# Nanobody variants against Gar1

The target was Gar1, a component of the H/ACA RNA-protein complex, from Candidatus Methanomassiliicoccus intestinalis.

Target sequence: MKFLGTVSKINYDGKLIVRGSFAPNPRDRIVDNRNKPVGQVGRVFGPVDSPYILVRPNGKGGMLSLIGKQVYIEEVTYNAKGKRRDRRN

Starting nanobody, numbered sequentially: QVQLVESGGGLVQAGGSLRLSCAASGSTGEILIQGWYRQAPGKQRELVATIDFEGDRHYADSVKGRFTISRDNAKNTVYLQMNSLKPEDTAVYYCRHEIDEGWDIVAYWGQGTQVTVSS

The two are predicted to dock like this:
Amino acid sequence: MKFLGTVSKINYDGKLIVRGSFAPNPRDRIVDNRNKPVGQVGRVFGPVDSPYILVRPNGKGGMLSLIGKQVYIEEVTYNAKGKRRDRRN
Amino acid sequence: QVQLVESGGGLVQAGGSLRLSCAASGSTGEILIQGWYRQAPGKQRELVATIDFEGDRHYADSVKGRFTISRDNAKNTVYLQMNSLKPEDTAVYYCRHEIDEGWDIVAYWGQGTQVTVSS
Repeated sequence: MKFLGTVSKINYDGKLIVRGSFAPNPRDRIVDNRNKPVGQVGRVFGPVDSPYILVRPNGKGGMLSLIGKQVYIEEVTYNAKGKRRDRRN
Repeated sequence: QVQLVESGGGLVQAGGSLRLSCAASGSTGEILIQGWYRQAPGKQRELVATIDFEGDRHYADSVKGRFTISRDNAKNTVYLQMNSLKPEDTAVYYCRHEIDEGWDIVAYWGQGTQVTVSS
């Protein structure tokens, strides 16, 4: 898993805003430091060198506990043919 | 809908100062980023300064140390203090807000205010 950034805020509708160290791909999945699912990248906004990432959470529950926590990109494993699973944008 | 109105532009001699204001009105979602852009004739519009919902500020390299972005949330107003102005700062300055409307993040722009710096 690749470090993305720190959860800065949770919007009223439950979306997370992550202060990122880089801009991830729109379909990237987000996990916590225990590799547990957190959500999926939706939008990227803010400065190019210090982006914010809007993350759509996978489910419900106590998302407030994530504020201040580090989150990571779940790495996609390419097969031996260099293919990866198709994802809608 | 959000309306942004800039003021404070004008003609100033090199080395002088101006303070731009951007007043926001209308119904707003959750404001994420507020900022200033500028466009000189024949050039692309470029970022000048931003301030985000956490209060973090960012500046273009060409204005660092000379320009300061600030805001007054009680007045729904964002400011750009421009000091030590140079002829190359001559441009139309635009206010921009990025707002989470729930369904999308939407950018709103002002009409622009002219800043002209004479040598």

Binding was never measured, and all structures and outcomes here were computed predictions.

## CDR1, CDR2 and the surface around Gar1 Phe45

The first variant made T50Y/F53W/D104E in the starting nanobody, which served as the template. Thr50 had grazed the target's Pro47, Phe53 had rested against its Lys9, Ile17 and Tyr52, and Asp104 had formed a salt bridge with its Arg43. Predicted binding was worse than the template's. No reliable pose emerged; all three side chains had grown, so crowding was one possible cause.

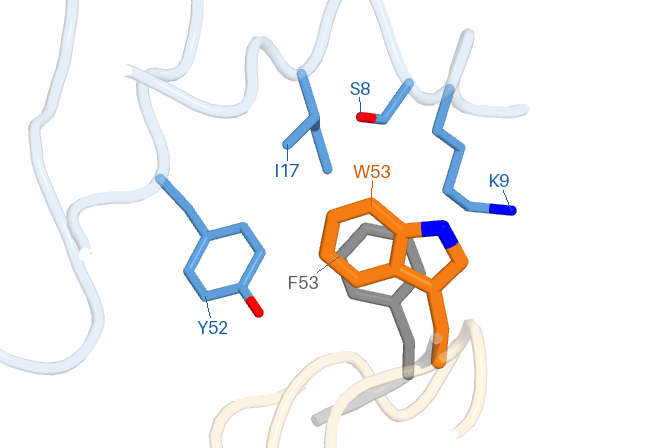
F53W beside Gar1 Ser8, Lys9, Ile17 and Tyr52, with the old side chain gray, the new one orange and target residues blue. Only one of the repeated predictions is pictured each time, with dashes for its possible hydrogen bonds; the text goes by what most predictions agree on, which may be fewer bonds.

I33L/D56N replaced Ile33, which lay against Gar1 Phe45, and Asp56, which paired with Gar1 Arg19. The computed affinity moved downward, and the binder could not be placed with confidence. Though conservative, the replacements shifted a branch point and removed a charge, either of which could have mattered.

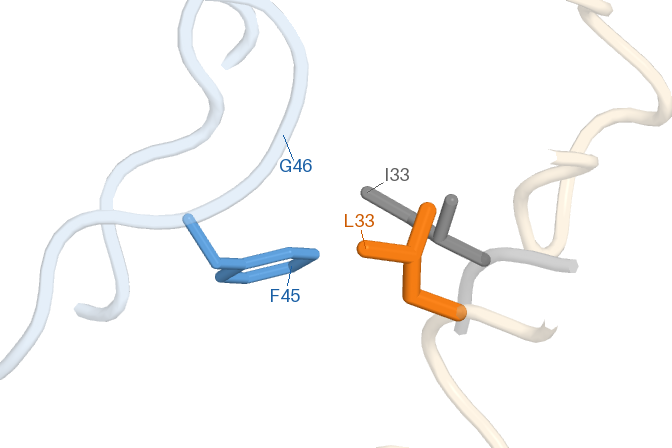
I33L beside Gar1 Phe45 and Gly46.

I33Y/D56M revisited the same contacts with the target's Phe45 and Arg19. It made the modelled binder less sticky toward the target. The pose was again uncertain, and methionine, like asparagine, could not have kept the salt bridge.

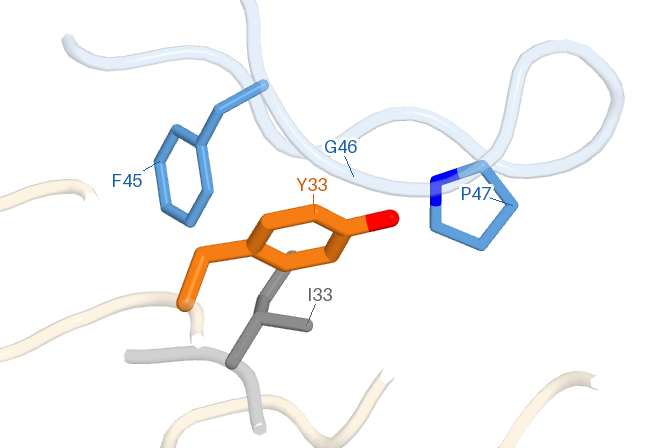
I33Y beside Gar1 Phe45, Gly46 and Pro47.

I33W/D104T combined another change opposite Gar1 Phe45 with removal of the acid that had met Gar1 Arg43. The predicted complex was looser than the template's and had no dependable geometry. Every replacement of Ile33 so far had come with a lost salt bridge, so shape and charge could not be separated.

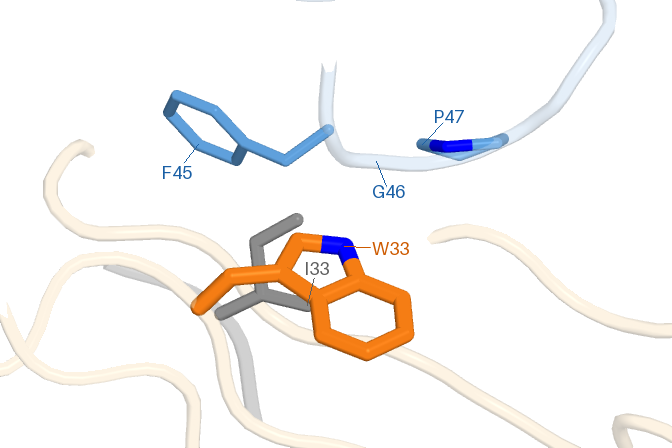
I33W beside Gar1 Phe45, Gly46 and Pro47.

## CDR3 and the strands around Gar1 Lys15 and Ile17

F53H/D100E changed the ring lying on the target's Lys9, Ile17 and Tyr52, along with Asp100. That aspartate had hydrogen-bonded to Gar1 Asn11 and paired with Gar1 Lys15, while sitting near the like charge of Gar1 Asp13. The variant was predicted to be less potent at binding, and its placement was unresolved. Histidine may have been too polar for the patch, and glutamate kept the potentially repulsive charge.

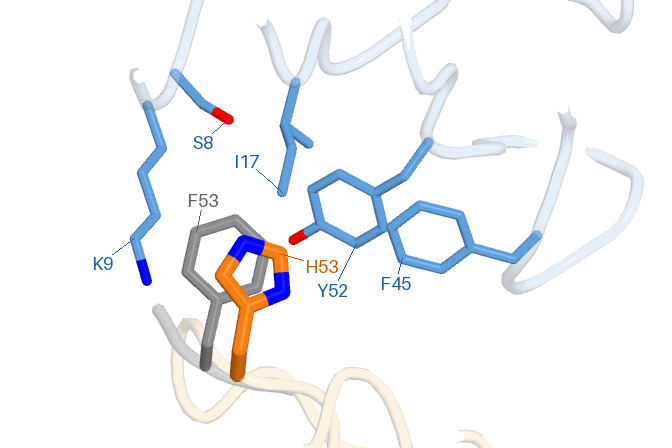
F53H beside Gar1 Lys9, Ile17, Phe45 and Tyr52.

D100G/D104R/I105P removed the acids facing the target's Lys15 and Arg43, plus Ile105, which had nestled against its Arg43, Phe45 and Leu54. Modelled binding fell below the template's, with no credible pose. Arginine may have repelled Gar1 Arg43, while glycine and proline could have reshaped the loop.

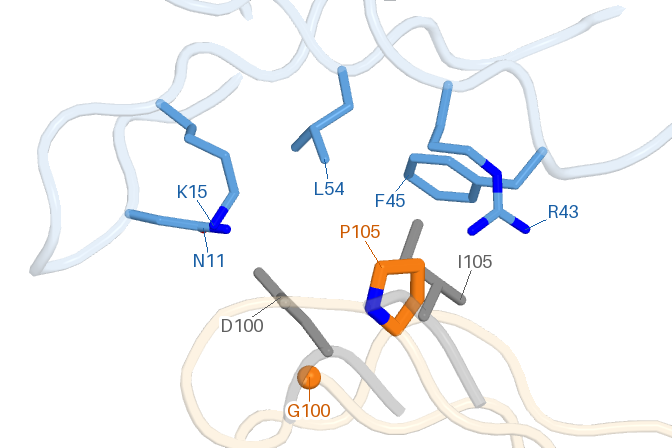
I105P and D100G laid onto the template's pose, near Gar1 Asn11, Lys15, Arg43, Phe45 and Leu54.

F53L/I105V trimmed two hydrophobic side chains, one over Gar1 Ile17 and Tyr52, the other over Gar1 Phe45 and Leu54. The expected affinity dropped. No trustworthy arrangement was found, perhaps because the smaller residues covered too little of this surface.

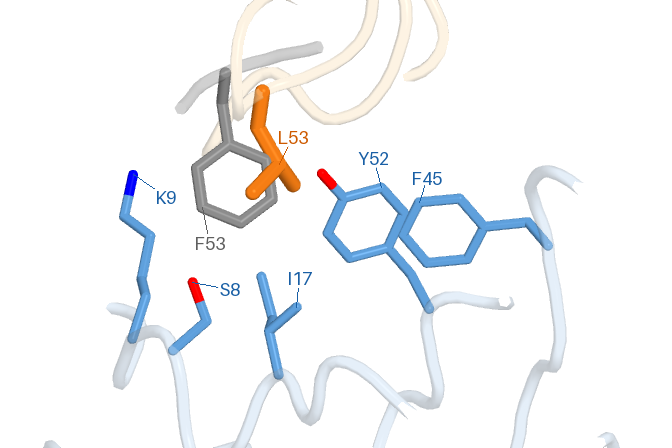
F53L beside Gar1 Lys9, Ile17, Phe45 and Tyr52.

L32Y/G102P replaced Leu32, which touched the target's Phe45, and Gly102, whose backbone hydrogen-bonded to its Lys15. The binder came out less sticky in the prediction, without a settled pose. Proline restricts the backbone and lacks an amide hydrogen, so it may have disturbed the CDR3 loop.

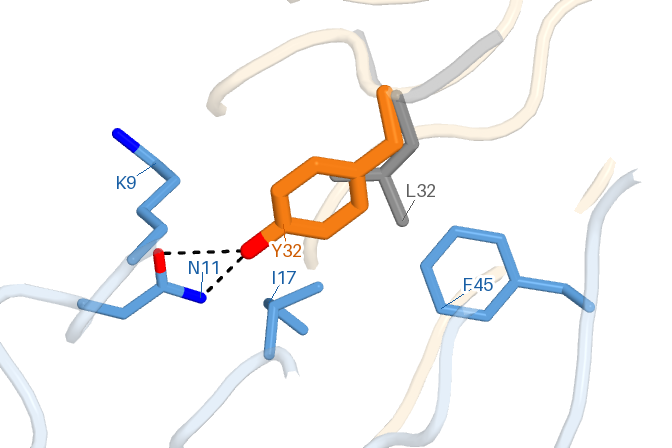
L32Y beside Gar1 Lys9, Asn11, Ile17 and Phe45.

L32Y/D100L paired the same change at Gar1 Phe45 with removal of the aspartate near Gar1 Asn11, Asp13 and Lys15. The complex was predicted to be tighter, and this variant became the template. Tyr32 reached the target's Ile17 as well as its Phe45, and Leu100 lay against its Leu54. The binder's Trp103 gained contact with Gar1 Lys15 and Leu54, and its Glu54 hydrogen-bonded to Gar1 Tyr52. Nonpolar packing and relief of repulsion from Gar1 Asp13 may have outweighed the lost polar bonds, although neither replacement was tested alone.

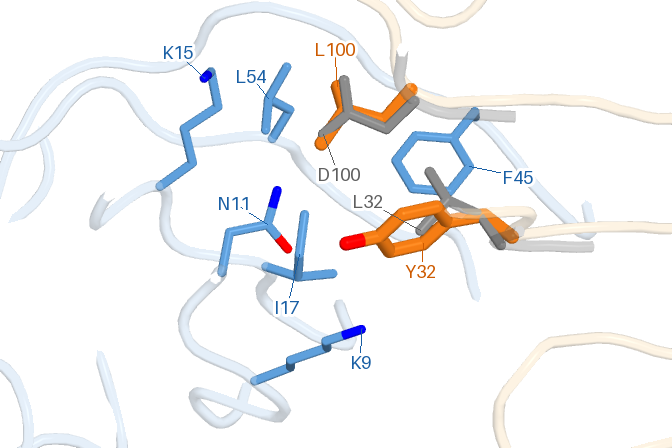
L32Y and D100L among Gar1 Asn11, Lys15, Ile17, Phe45 and Leu54.

Y32L/R57T/A107P restored leucine where Tyr32 had touched Gar1 Ile17 and Phe45, and changed Arg57 and Ala107, neither of which had a lasting target contact. It made the binder far more potent in predicted binding, and all three replacements entered the template. Leu32 touched only Gar1 Phe45, which Phe53 now also reached, while Ile105 regained Gar1 Arg43. Thr57 and Pro107 stayed clear of the target. The contacts did not explain so large a gain; proline may have stiffened CDR3.

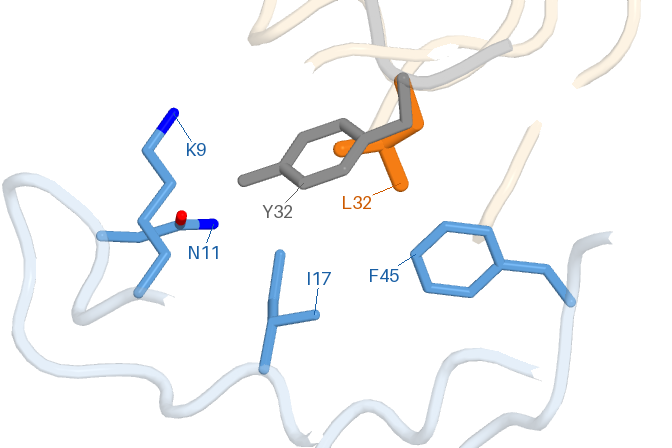
Y32L beside Gar1 Lys9, Asn11, Ile17 and Phe45.

## The hydrophobic center and its rim at Gar1 Ser8

L32Y/I105W enlarged two residues that shared the target's Phe45, with Ile105 also touching its Arg43. Computed binding was far worse than the template's, and no convincing pose remained. Two larger rings may have competed for the space around the same phenylalanine.

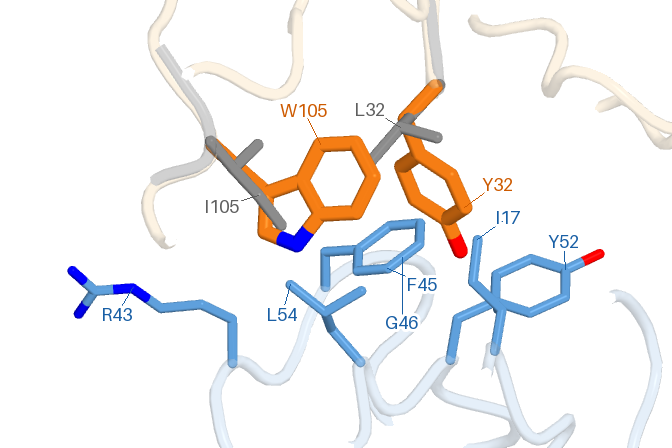
L32Y and I105W laid onto the template's pose, near Gar1 Ile17, Arg43, Phe45 and Leu54.

L32W/E54V changed the leucine on Gar1 Phe45 and the binder's Glu54, which had hydrogen-bonded to Gar1 Ser8 and Tyr52, leaned on that tyrosine and paired with Gar1 Arg19. Predicted affinity moved sharply downward, leaving the binding mode undefined. Tryptophan may have been too bulky, and valine's side chain offered no hydrogen bonds.

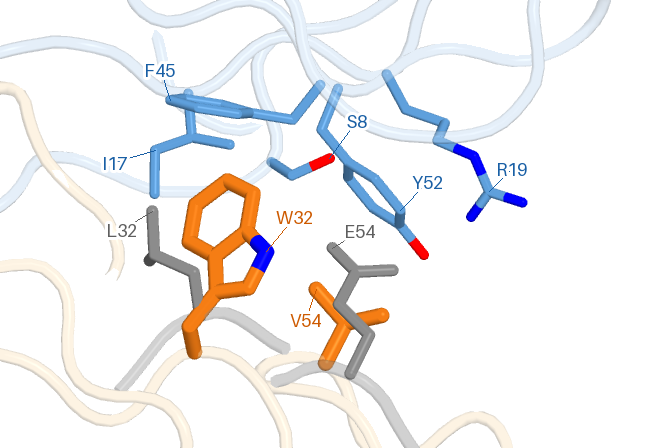
E54V and L32W among Gar1 Ser8, Ile17, Arg19, Phe45 and Tyr52.

E54D/G102Q/D104Y shortened the glutamate serving the target's Ser8, Arg19 and Tyr52. It also replaced Gly102, by then only brushing Gar1 Lys15, and Asp104, the partner of Gar1 Arg43. The modelled binder was much less sticky and could not be positioned reliably. Shorter reach, reduced loop flexibility and the lost salt bridge were all plausible causes.

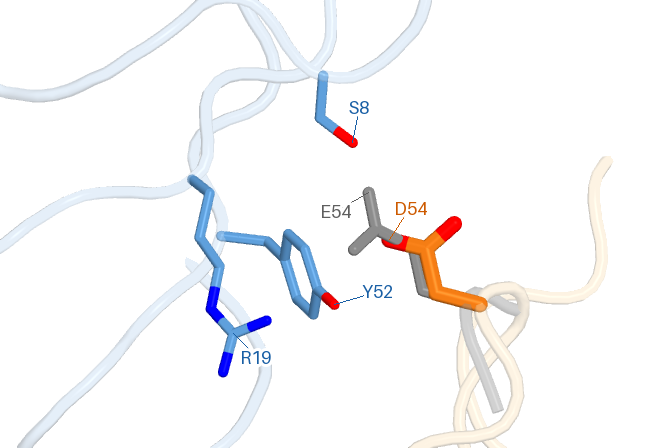
E54D laid onto the template's pose, near Gar1 Ser8, Arg19 and Tyr52.

Q34K/E54Y changed Gln34, which had no persistent target contact, and the same glutamate at Gar1 Ser8, Arg19 and Tyr52. The computed complex was tighter, and both replacements were carried into the template. Lys34 made no steady contact either, while Tyr54 hydrogen-bonded to the backbone of Gar1 Ser8 and gave up the glutamate's other interactions. The binder's Leu32, Ile33 and framework Leu47 gained the target's Ile17, Tyr52 and Pro47, respectively. Phe53 lost Gar1 Phe45, and Trp103 lost Gar1 Val55. A small shift in seating may have improved the packing overall, but neither replacement could be credited alone.

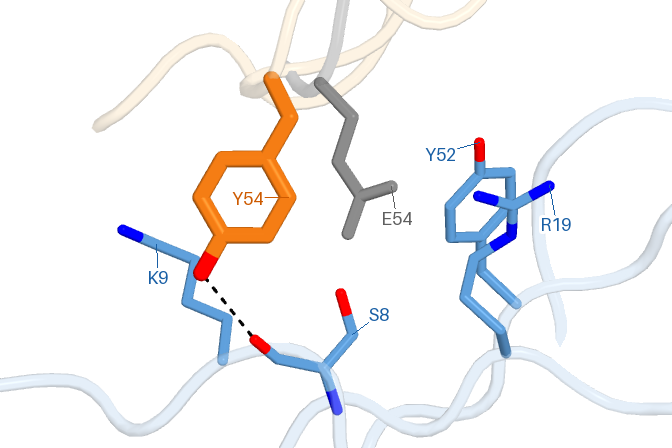
E54Y beside Gar1 Ser8, Lys9, Arg19 and Tyr52.

L32Y/T50L/I105V altered Leu32 on the target's Ile17 and Phe45, Thr50 on its Pro47, and Ile105 on its Arg43, Phe45 and Leu54. The variant was predicted to bind far less potently, and no firm pose was obtained. Tyr32 had been accommodated earlier, so any crowding probably depended on the accompanying residues.

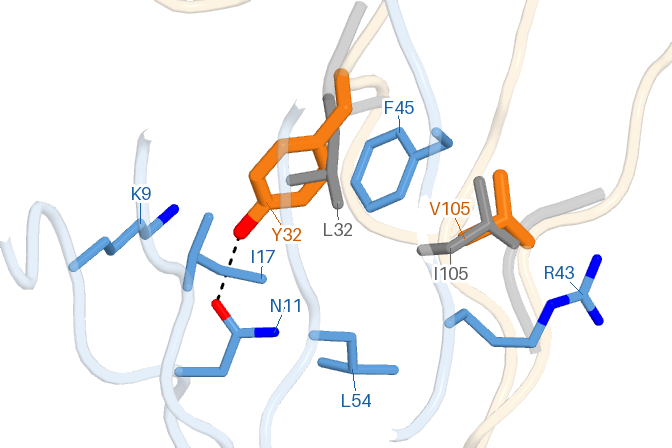
L32Y and I105V among Gar1 Ile17, Arg43, Phe45 and Leu54.

Y54E/I105V reverted the tyrosine bonded to the Gar1 Ser8 backbone and shortened the isoleucine spanning Gar1 Arg43, Phe45 and Leu54. Predicted binding was worse than the template's. Glu54 again hydrogen-bonded to the target's Ser8, paired with its Arg19 and leaned on its Tyr52, but Val105 kept only its Phe45. Glu30 gained packing against Gar1 Lys9, while Ile33 lost Gar1 Tyr52, and Leu47 and Thr50 both lost Gar1 Pro47. The recovered salt bridge apparently did not compensate for the thinner packing.

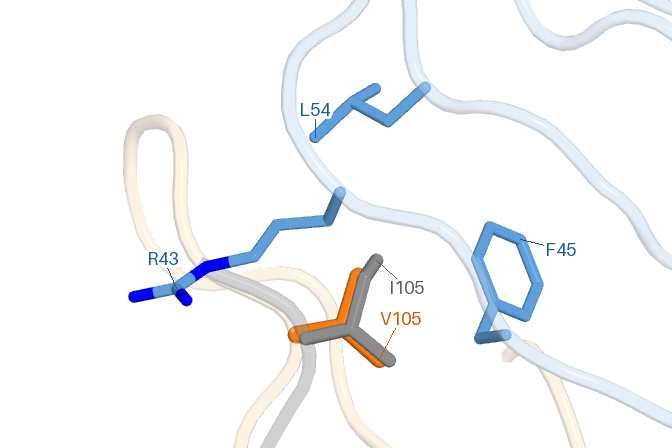
I105V beside Gar1 Arg43, Phe45 and Leu54.

E30R/I33S/W103Y touched all of the following: Glu30 had paired with the target's Lys9 and hydrogen-bonded to its Asn11, Ile33 had covered its Phe45 and Tyr52, and Trp103 had stretched across its Lys15, Leu54, Arg56 and Pro57. The expected affinity fell steeply, with no believable pose. Reversing the charge opposite Gar1 Lys9 and shrinking two hydrophobic side chains could each have contributed.

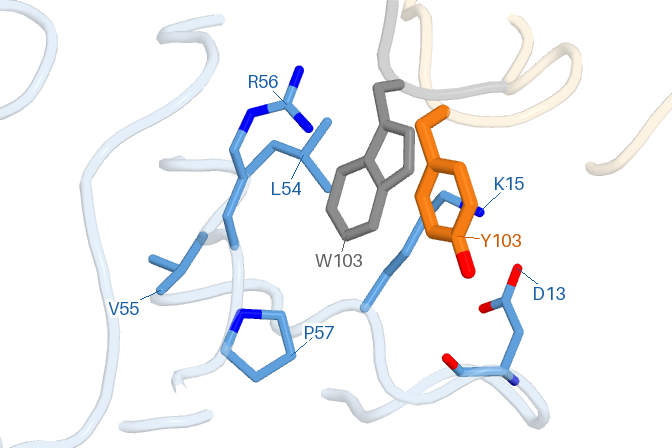
W103Y laid onto the template's pose, near Gar1 Lys15, Leu54, Arg56 and Pro57.

## The whole complex

The best design was the Q34K/E54Y variant, which differed from the start by Q34K/E54Y/R57T/D100L/A107P. It was predicted to bind far better than the starting nanobody, with moderate confidence in the modelled interface.

Final sequence: QVQLVESGGGLVQAGGSLRLSCAASGSTGEILIKGWYRQAPGKQRELVATIDFYGDTHYADSVKGRFTISRDNAKNTVYLQMNSLKPEDTAVYYCRHEILEGWDIVPYWGQGTQVTVSS

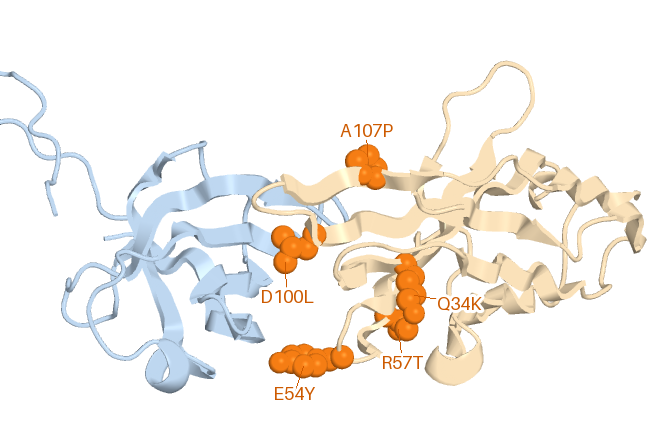
The final complex, with Gar1 pale blue, the nanobody pale orange and the side chains that differ from the start as orange spheres.

## What Gar1 wants from a binder

The predictions favored close nonpolar cover of the target's Ile17, Phe45, Tyr52 and Leu54. The binder supplied it with medium-sized aliphatic residues at Leu32, Ile33, Leu100 and Ile105, and aromatic ones at Phe53 and Trp103. At the edges, its Leu47, Thr50 and His58 met Gar1 Pro47, and its Tyr54 bonded to the Gar1 Ser8 backbone.

The favored design also set acids against the basic rim: Glu30 at Gar1 Lys9, Asp52 and Asp56 at Gar1 Arg19, and Asp104 at Gar1 Arg43. Not every salt bridge was needed, since those from binder positions 54 and 100 were given up in variants that improved. Lys34, Thr57 and Pro107 accompanied predicted gains without steadily touching the target.

The predictions argued against crowding Gar1 Phase45 with large rings, shortening Ile105, replacing Ile33, Phe53 or Gly102, and disturbing the acids at binder positions 30, 56 and 104. Because every variant combined several replacements, these cautions were inferences and did not establish the effect of any single residue.